The target is the viral protein Gp15: MSKSPFKLNPAPTFPATVMVPIAGQDKPVPLDVVFRHYPVDEYQRNMADTYEALQDPDKDAYDVMAESLLYLLADWRVDGGDPLNKENALLLVKNFPRAYGEITKEYTTTLQCLREKN

The starting antibody Fv has a heavy chain (HC) and a light chain (LC), each numbered sequentially: VH: EVKLVESGGGLVQPGGSLRLACATSGFKLNVATMSWVRQPPGKALEWLGFIEEADGDTTTEYSASVKGRFTISRDNSQSSLYLQMNTLRAEDSATYYCARDVWVFGTPFAYWGQGTLVTVSA VL: DIVMTQSPSSLAVSAGEKVTMNCKSSQSSKSNYFLLDDLAWYQQKPGQSPKLLIYWASFRKSGVPDRFTGSGSGTDFALTISSVQAEDLAVYYCKQDNNGVTFGGGTKLEIK

Predicted structure:
Amino acid sequence: MSKSPFKLNPAPTFPATVMVPIAGQDKPVPLDVVFRHYPVDEYQRNMADTYEALQDPDKDAYDVMAESLLYLLADWRVDGGDPLNKENALLLVKNFPRAYGEITKEYTTTLQCLREKN
Amino acid sequence: EVKLVESGGGLVQPGGSLRLACATSGFKLNVATMSWVRQPPGKALEWLGFIEEADGDTTTEYSASVKGRFTISRDNSQSSLYLQMNTLRAEDSATYYCARDVWVFGTPFAYWGQGTLVTVSA
Amino acid sequence: DIVMTQSPSSLAVSAGEKVTMNCKSSQSSKSNYFLLDDLAWYQQKPGQSPKLLIYWASFRKSGVPDRFTGSGSGTDFALTISSVQAEDLAVYYCKQDNNGVTFGGGTKLEIK
Repeated sequence: MSKSPFKLNPAPTFPATVMVPIAGQDKPVPLDVVFRHYPVDEYQRNMADTYEALQDPDKDAYDVMAESLLYLLADWRVDGGDPLNKENALLLVKNFPRAYGEITKEYTTTLQCLREKN
Repeated sequence: EVKLVESGGGLVQPGGSLRLACATSGFKLNVATMSWVRQPPGKALEWLGFIEEADGDTTTEYSASVKGRFTISRDNSQSSLYLQMNTLRAEDSATYYCARDVWVFGTPFAYWGQGTLVTVSA
Repeated sequence: DIVMTQSPSSLAVSAGEKVTMNCKSSQSSKSNYFLLDDLAWYQQKPGQSPKLLIYWASFRKSGVPDRFTGSGSGTDFALTISSVQAEDLAVYYCKQDNNGVTFGGGTKLEIK
């Protein structure tokens, strides 16, 4: 019987901090999140499907972005304890236009371990 | 319904200026990456530049062939994209297209307008 | 900077035949944020604007028939039409967006 610290089935989630640029602030604001882990091919298919939905004239782009956030995130830490749900994800993407793109970019960066030192 | 409609093409003399417009409807301009692409008659497509928008921040990039002569801008109050073309040359004669994508996904160019013809002739 | 070379420049085939056309980039490109080559294929029918067929090298745009397939990676890419139909008469362009945006010179497809 062999034991190894390396598991083929990774943990279902992983934490990250997304730096979100906000109008009127000198530096990006940190948003702590918990990402859901997906195999790379599953993630790529989902992002292609999201891209198709964002191009669909019959769909609301903010609604699509909010649903995509619910796919990517298991949790977040927002001041005041507001929970991660569809309504609050909509508020995020409507109030902070850079947020969706920064969260999406951070997912790939963290999954590849491409963050700068430590 | 998503539509992109270019206008402002026409005949202009070398050294002249022309302003093209791309009217957009069916989506908000400021959540999109918008590009200008041209095609001389019977020739290949050439990307000219894009404008990418997020939260009041605007990023533009230009191809080397037009940098310094062409300027891309937008007017969100009129849902319009513009291409200001200065110091026009005969080789700038082409059909000019605008194209749209979502800013985080690069430039697959899912939507194109029908084009507007620019002829630079003495 | 990046030069996109398409081959052949033109070809003519009978309806129902399989066609493969090629696109080579002068430099290997970096992956996009989704770890995919940012390479697209467009169809331009006579008198019409270009239409997106394939993005990220191998992803078919919704509404595009499944006879169109994109493949390849790095510097070598291909568009395959498994059974050409009369309406496929067009010029096909590849485009790369990894170090500046550049289009290939096009491949003209004619149907006998």

All structures here are computed rather than measured, so read every effect on binding as a prediction.

Think of LC K61R, the first trial, as a predicted upgrade to binding. In CDR-L2, the lysine forms a salt bridge with the target's E52. Arginine keeps that bridge and also lies against the target's Q55, although neighboring LC S62 loses a hydrogen bond to E52. The broad guanidinium group probably helps by covering more surface with the same charge. This variant becomes the template.

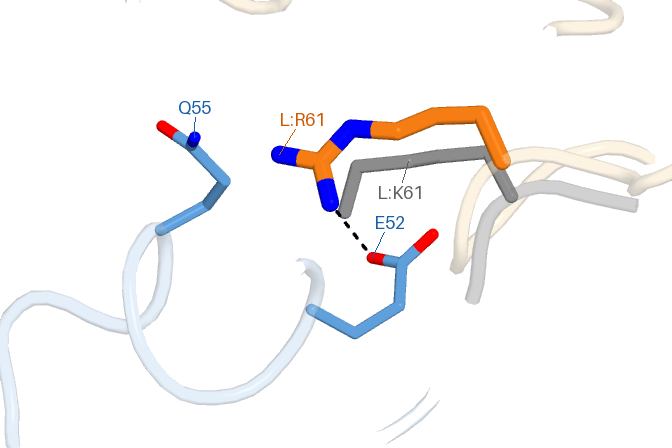
LC K61R beside target E52 and Q55, with the old side chain gray, the new one orange and target residues blue. These views use one predicted model apiece and draw its polar contacts as dashes; the discussion ignores those that don't recur across predictions.

With LC S58K, the predicted affinity stays about where it was. This CDR-L2 serine has no lasting contact with the target, and lysine only grazes Q44. The added charge finds no acidic partner, which may be why it brings nothing. The template keeps serine.

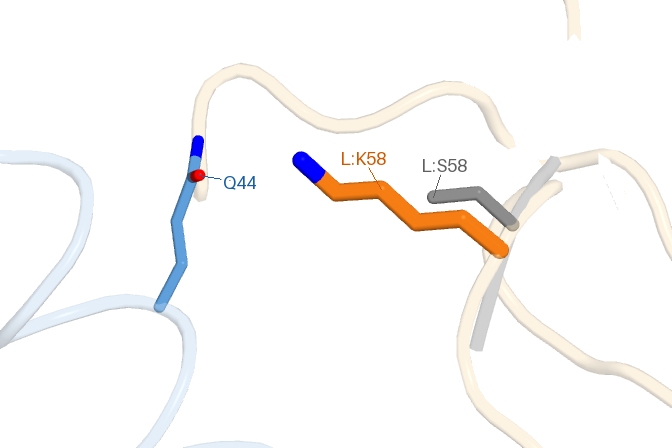
LC S58K with target Q44.

HC V102F + HC F105I + LC R61I + LC S62R, when placed in the template, shifts predicted binding sharply for the worse. In the template's CDR-H3, V102 touches the target's L54, and F105 nestles among M47, Y51, L54 and Y100. The variant has no reliable pose, so its contacts are unknown. Losing an aromatic ring from that hydrophobic patch and losing the E52 salt bridge are both plausible causes.

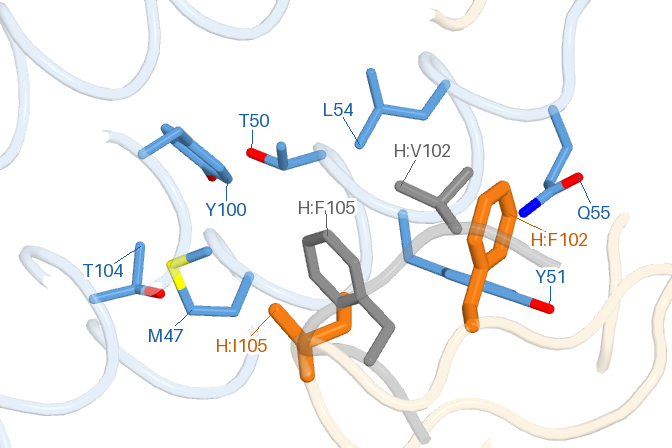
HC F105I and HC V102F laid onto the template's pose, with target M47, Y51, L54 and Y100.

The modeled complex suggests that HC D55E leaves binding essentially unchanged. The CDR-H2 aspartate skims the target's loop at P21, I22 and A23, whereas the longer glutamate rests on P97. HC N30 also gains a hydrogen bond to the target's Y62, but the rearrangement yields no clear benefit and is not kept.

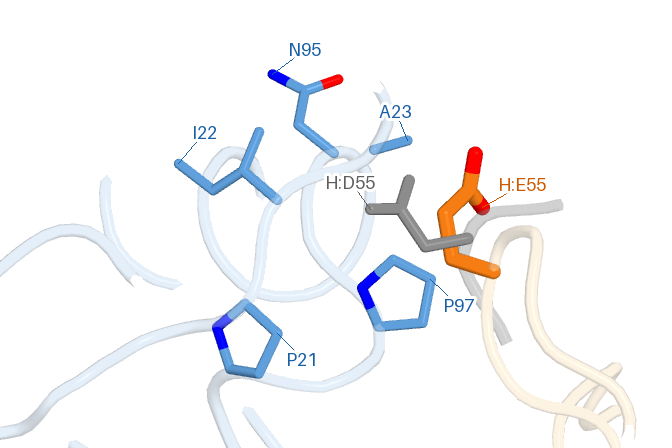
HC D55E with target P21, I22, A23 and P97.

I'd call HC D101Y + HC P108M + LC Y55R + LC R61I a heavy loser for predicted binding. These positions surround one stretch of target helix. In the template, HC D101 hydrogen-bonds to Y51 and Q55, HC P108 leans on Y51, the framework residue LC Y55 contacts Y51 and hydrogen-bonds to E52, and LC R61 pairs with E52. No dependable pose emerges, perhaps because so much of this polar network is replaced at once.

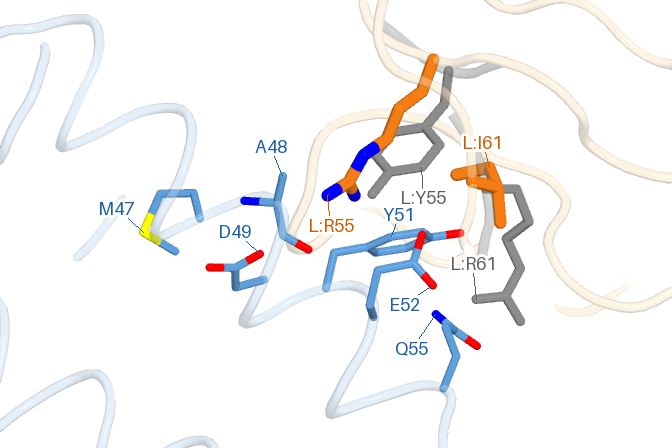
LC Y55R and LC R61I laid onto the template's pose, with target Y51, E52 and Q55.

If HC D101N + LC Y33P + LC L35V + LC R60H is introduced, the predicted verdict for binding is impairment. Asparagine, though close to aspartate in shape, fails to hold the hydrogen bonds to the target's Y51 and Q55. In CDR-L1, proline gives up the tyrosine's contacts with K105 and T108 and only brushes Q112. The shorter valine keeps T108 but loses Q112 and a backbone hydrogen bond to Q44. LC position 60 stays marginal. The losses in CDR-H3 and CDR-L1 could each contribute.

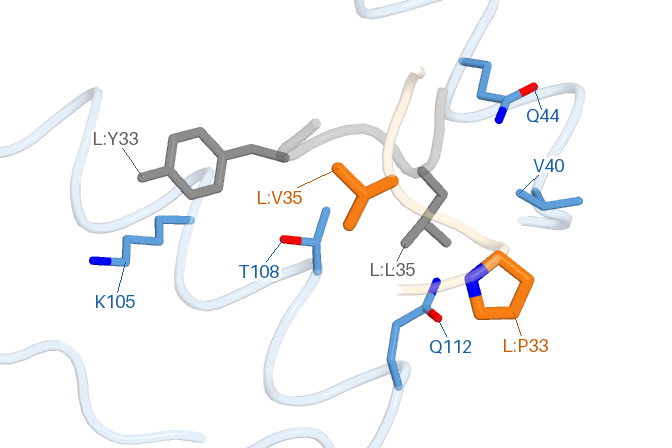
LC L35V and LC Y33P with target Q44, K105, T108 and Q112.

Think of HC F109I + LC F34H + LC Y55N + LC F59L as a severe predicted downgrade to binding. HC F109 hardly reaches the target, but LC F34 sits against its Y43 and M47, LC Y55 against Y51 and E52, and LC F59 against Q44 and A48. Each large aromatic becomes smaller or more polar. The pose is too uncertain to read, though thinner packing along this helix is a reasonable guess.

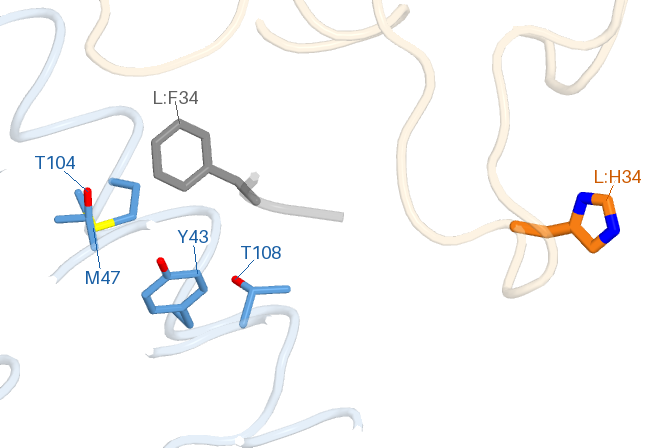
LC F34H laid onto the template's pose, with target Y43 and M47.

With HC A54I + HC D101L + HC W103Q + HC A110Q, the predicted affinity falls steeply. In the template, the small HC A54 and HC A110 fit against the target's R98 and Q55 respectively, and HC W103 covers R98 and G101. Bulkier replacements may crowd the alanine sites, glutamine lacks tryptophan's broad face, and leucine cannot make the hydrogen bonds of HC D101. Without a trustworthy pose, these remain conjectures.

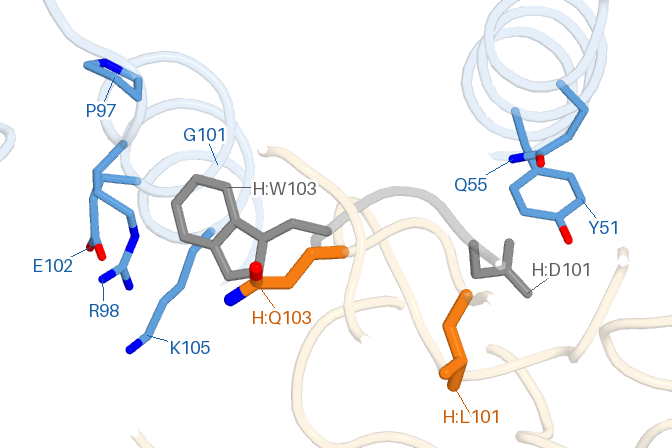
HC W103Q and HC D101L with target Y51, Q55, R98 and G101.

LC R60N, when placed in the template, leaves predicted binding about where it was. Both side chains make only glancing contact with the target's E52. Unlike its neighbor LC R61, this CDR-L2 arginine forms no salt bridge, so its charge appears dispensable. The template is unchanged.

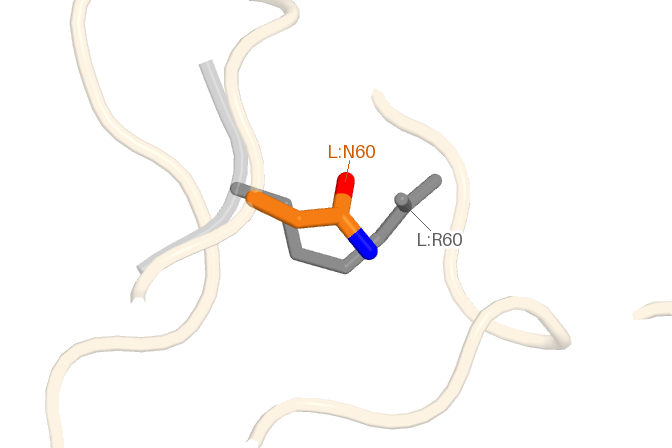
LC R60N, with no target residue near enough to draw.

The modeled complex suggests that HC K28Y + HC V31L + HC D55E + LC L35M tightens binding. In CDR-H1, a lysine that scarcely meets the target becomes a tyrosine that hydrogen-bonds to D60 and lies along D60, A61 and Y62. HC L31 leaves the valine's contact with P97 for Y62 and M65, while HC L29 withdraws from that patch. HC E55 now settles against P21, I22, A23 and R98, with hydrogen bonds to the backbone of A23 and R98.

In CDR-L1, the long, flexible methionine keeps the leucine's contacts and adds the target's V40, Y43 and L111. Fuller packing at both ends of the interface probably explains the gain, but no single mutation can claim it, and HC D55E alone is neutral. All four enter the template.

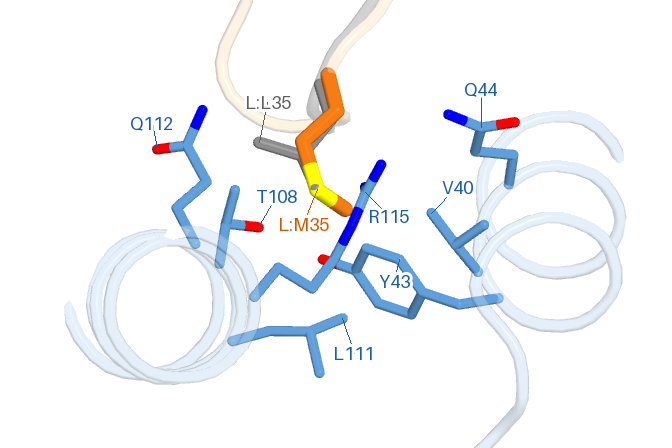
LC L35M with target V40, Y43, Q44, T108, L111 and Q112.

I'd call HC L31M + HC R100K + LC F34D + LC R61Y a clear loser for predicted binding, by a large margin. The HC replacements preserve their contacts, methionine with the target's Y62 and M65 and lysine with Q55. LC D34, however, loses Y43 and the backbone hydrogen bond to Q44, and puts a charge beside hydrophobic M47. LC Y61 touches Y51 and E52 but cannot form the salt bridge. The LC mutations look the likelier culprits, and a new bridge from HC D57 to the target's R98 does not rescue the variant.

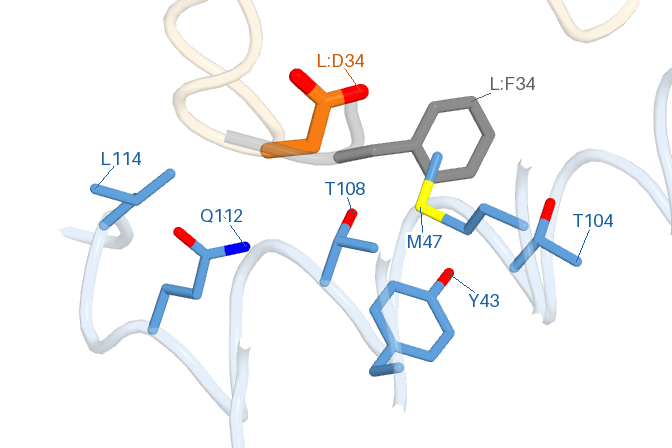
LC F34D with target Y43, M47, T108 and Q112.

If LC N32R is introduced, the predicted verdict for binding is no real change. Neither side chain engages the target from this CDR-L1 position. Nearby, LC Y33 loses its hold on K105 and T108, and LC M35 its backbone hydrogen bond to Q44, so those contacts may be less important than they look. The template keeps asparagine.

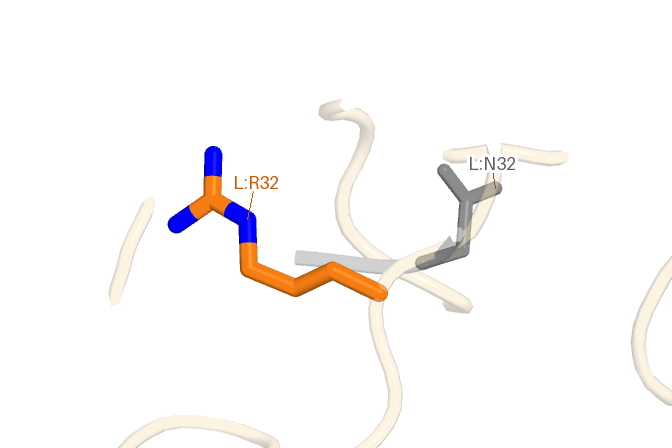
LC N32R, with no target residue close enough to show.

Think of HC E55G + HC F105Y + LC Y33F + LC F59L as a major predicted downgrade to binding. Glycine removes the side chain that reaches the target's A23 and R98, while tyrosine brings a hydroxyl to the largely nonpolar patch around M47 and L54. LC position 33 loses its hydroxyl, and LC position 59 loses the ring over Q44 and A48. No credible pose is available to separate these effects.

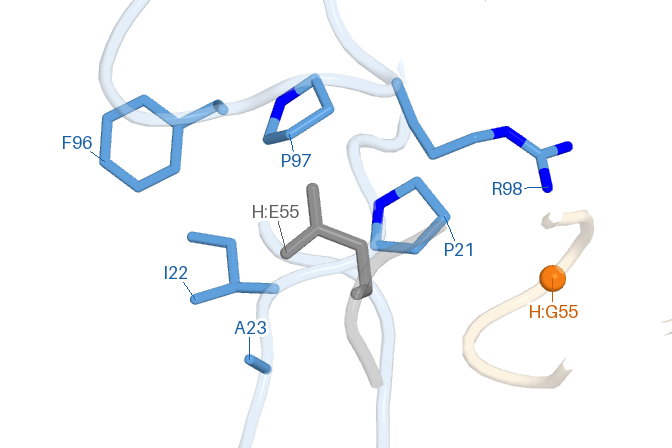
HC E55G laid onto the template's pose, with target P21, I22, A23 and R98.

With HC Y28D + HC A54E + LC F34L + LC Y55F, the predicted affinity falls. HC D28 loses the target's D60 and A61 and retains only a faint touch on Y62; its charge may also be unwelcome near D60. HC E54 still meets R98, but without a salt bridge. LC L34 preserves the phenylalanine's contacts, while LC F55 keeps its packing but cannot hydrogen-bond to E52. The two lost tyrosines offer the simplest explanation, though neither is tested alone.

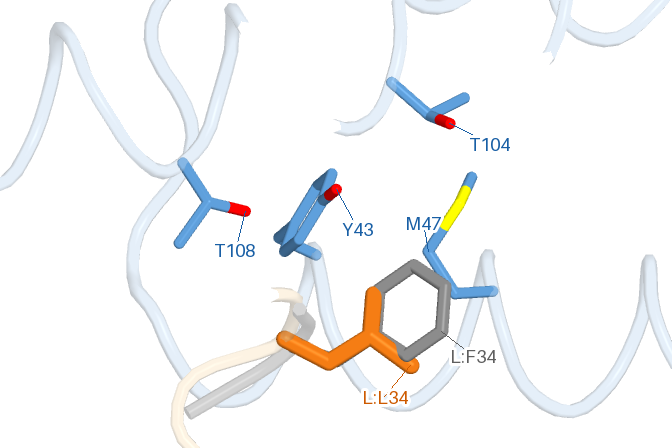
LC F34L with target Y43 and M47.

HC E55F + HC P108Y + LC M35I + LC R61N, when placed in the template, shifts predicted binding very unfavorably. Phenylalanine cannot reproduce the glutamate's hydrogen bonds, and tyrosine may crowd the target's Y51 where proline fits. Isoleucine has less reach than methionine, and asparagine has no charge to offer E52. The pose is again unreliable, so the cause stays open.

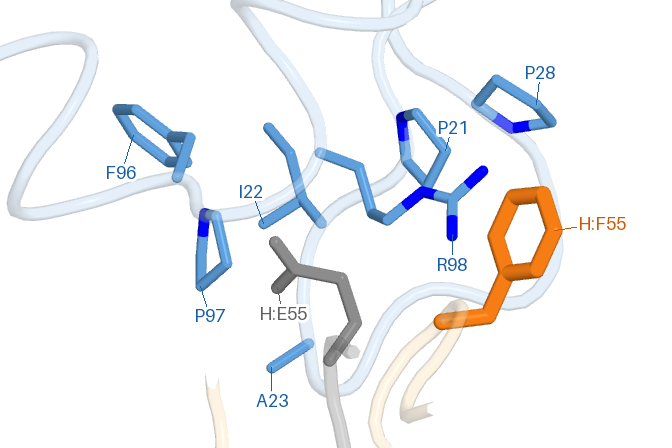
HC E55F with target P21, I22, A23 and R98.

The modeled complex suggests that LC Y33D makes little difference to binding. Aspartate loses the ring's contact with the target's K105 and forms no salt bridge in exchange, but the backbone hydrogen bond to T108 persists. The ring therefore seems optional. The template keeps tyrosine.

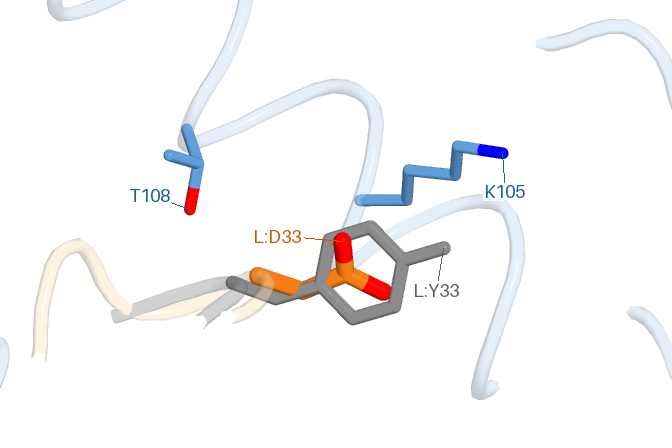
LC Y33D with target K105 and T108.

The best design overall carries HC K28Y + HC V31L + HC D55E + LC L35M + LC K61R. It has a confidently modeled interface and is predicted to bind better than the starting antibody: VH: EVKLVESGGGLVQPGGSLRLACATSGFYLNLATMSWVRQPPGKALEWLGFIEEAEGDTTTEYSASVKGRFTISRDNSQSSLYLQMNTLRAEDSATYYCARDVWVFGTPFAYWGQGTLVTVSA VL: DIVMTQSPSSLAVSAGEKVTMNCKSSQSSKSNYFMLDDLAWYQQKPGQSPKLLIYWASFRRSGVPDRFTGSGSGTDFALTISSVQAEDLAVYYCKQDNNGVTFGGGTKLEIK

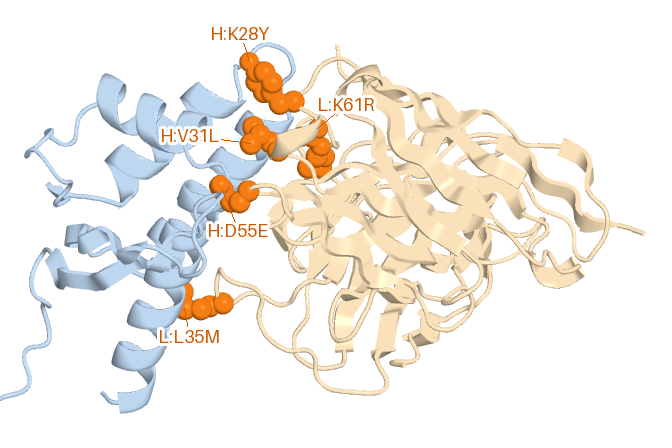
The final complex, with the target pale blue, the binder pale orange and side chains that differ from the start as orange spheres.

The predictions favor a binder that covers the target's helix from Y43 to Q55 with large hydrophobic side chains and well-placed polar groups. HC F105 and LC F34, W56 and F59 supply aromatic packing, while HC D101 and LC Y55 hydrogen-bond to the target's Y51 and E52 respectively. The best-isolated preference is arginine over lysine at LC position 61, facing E52 and Q55.

Around that core, the models favor as a group HC Y28 and L31 on the target's D60 to M65 patch, HC E55 near A23 and R98, and LC M35 between V40 and L111. They argue against removing the charge at LC 61 or HC 101, placing polar side chains at LC 34, and replacing HC F105 or LC Y55, although those warnings all come from combined mutations. Charge changes that find no partner, as at LC 32, 33, 58 and 60, offer no predicted gain.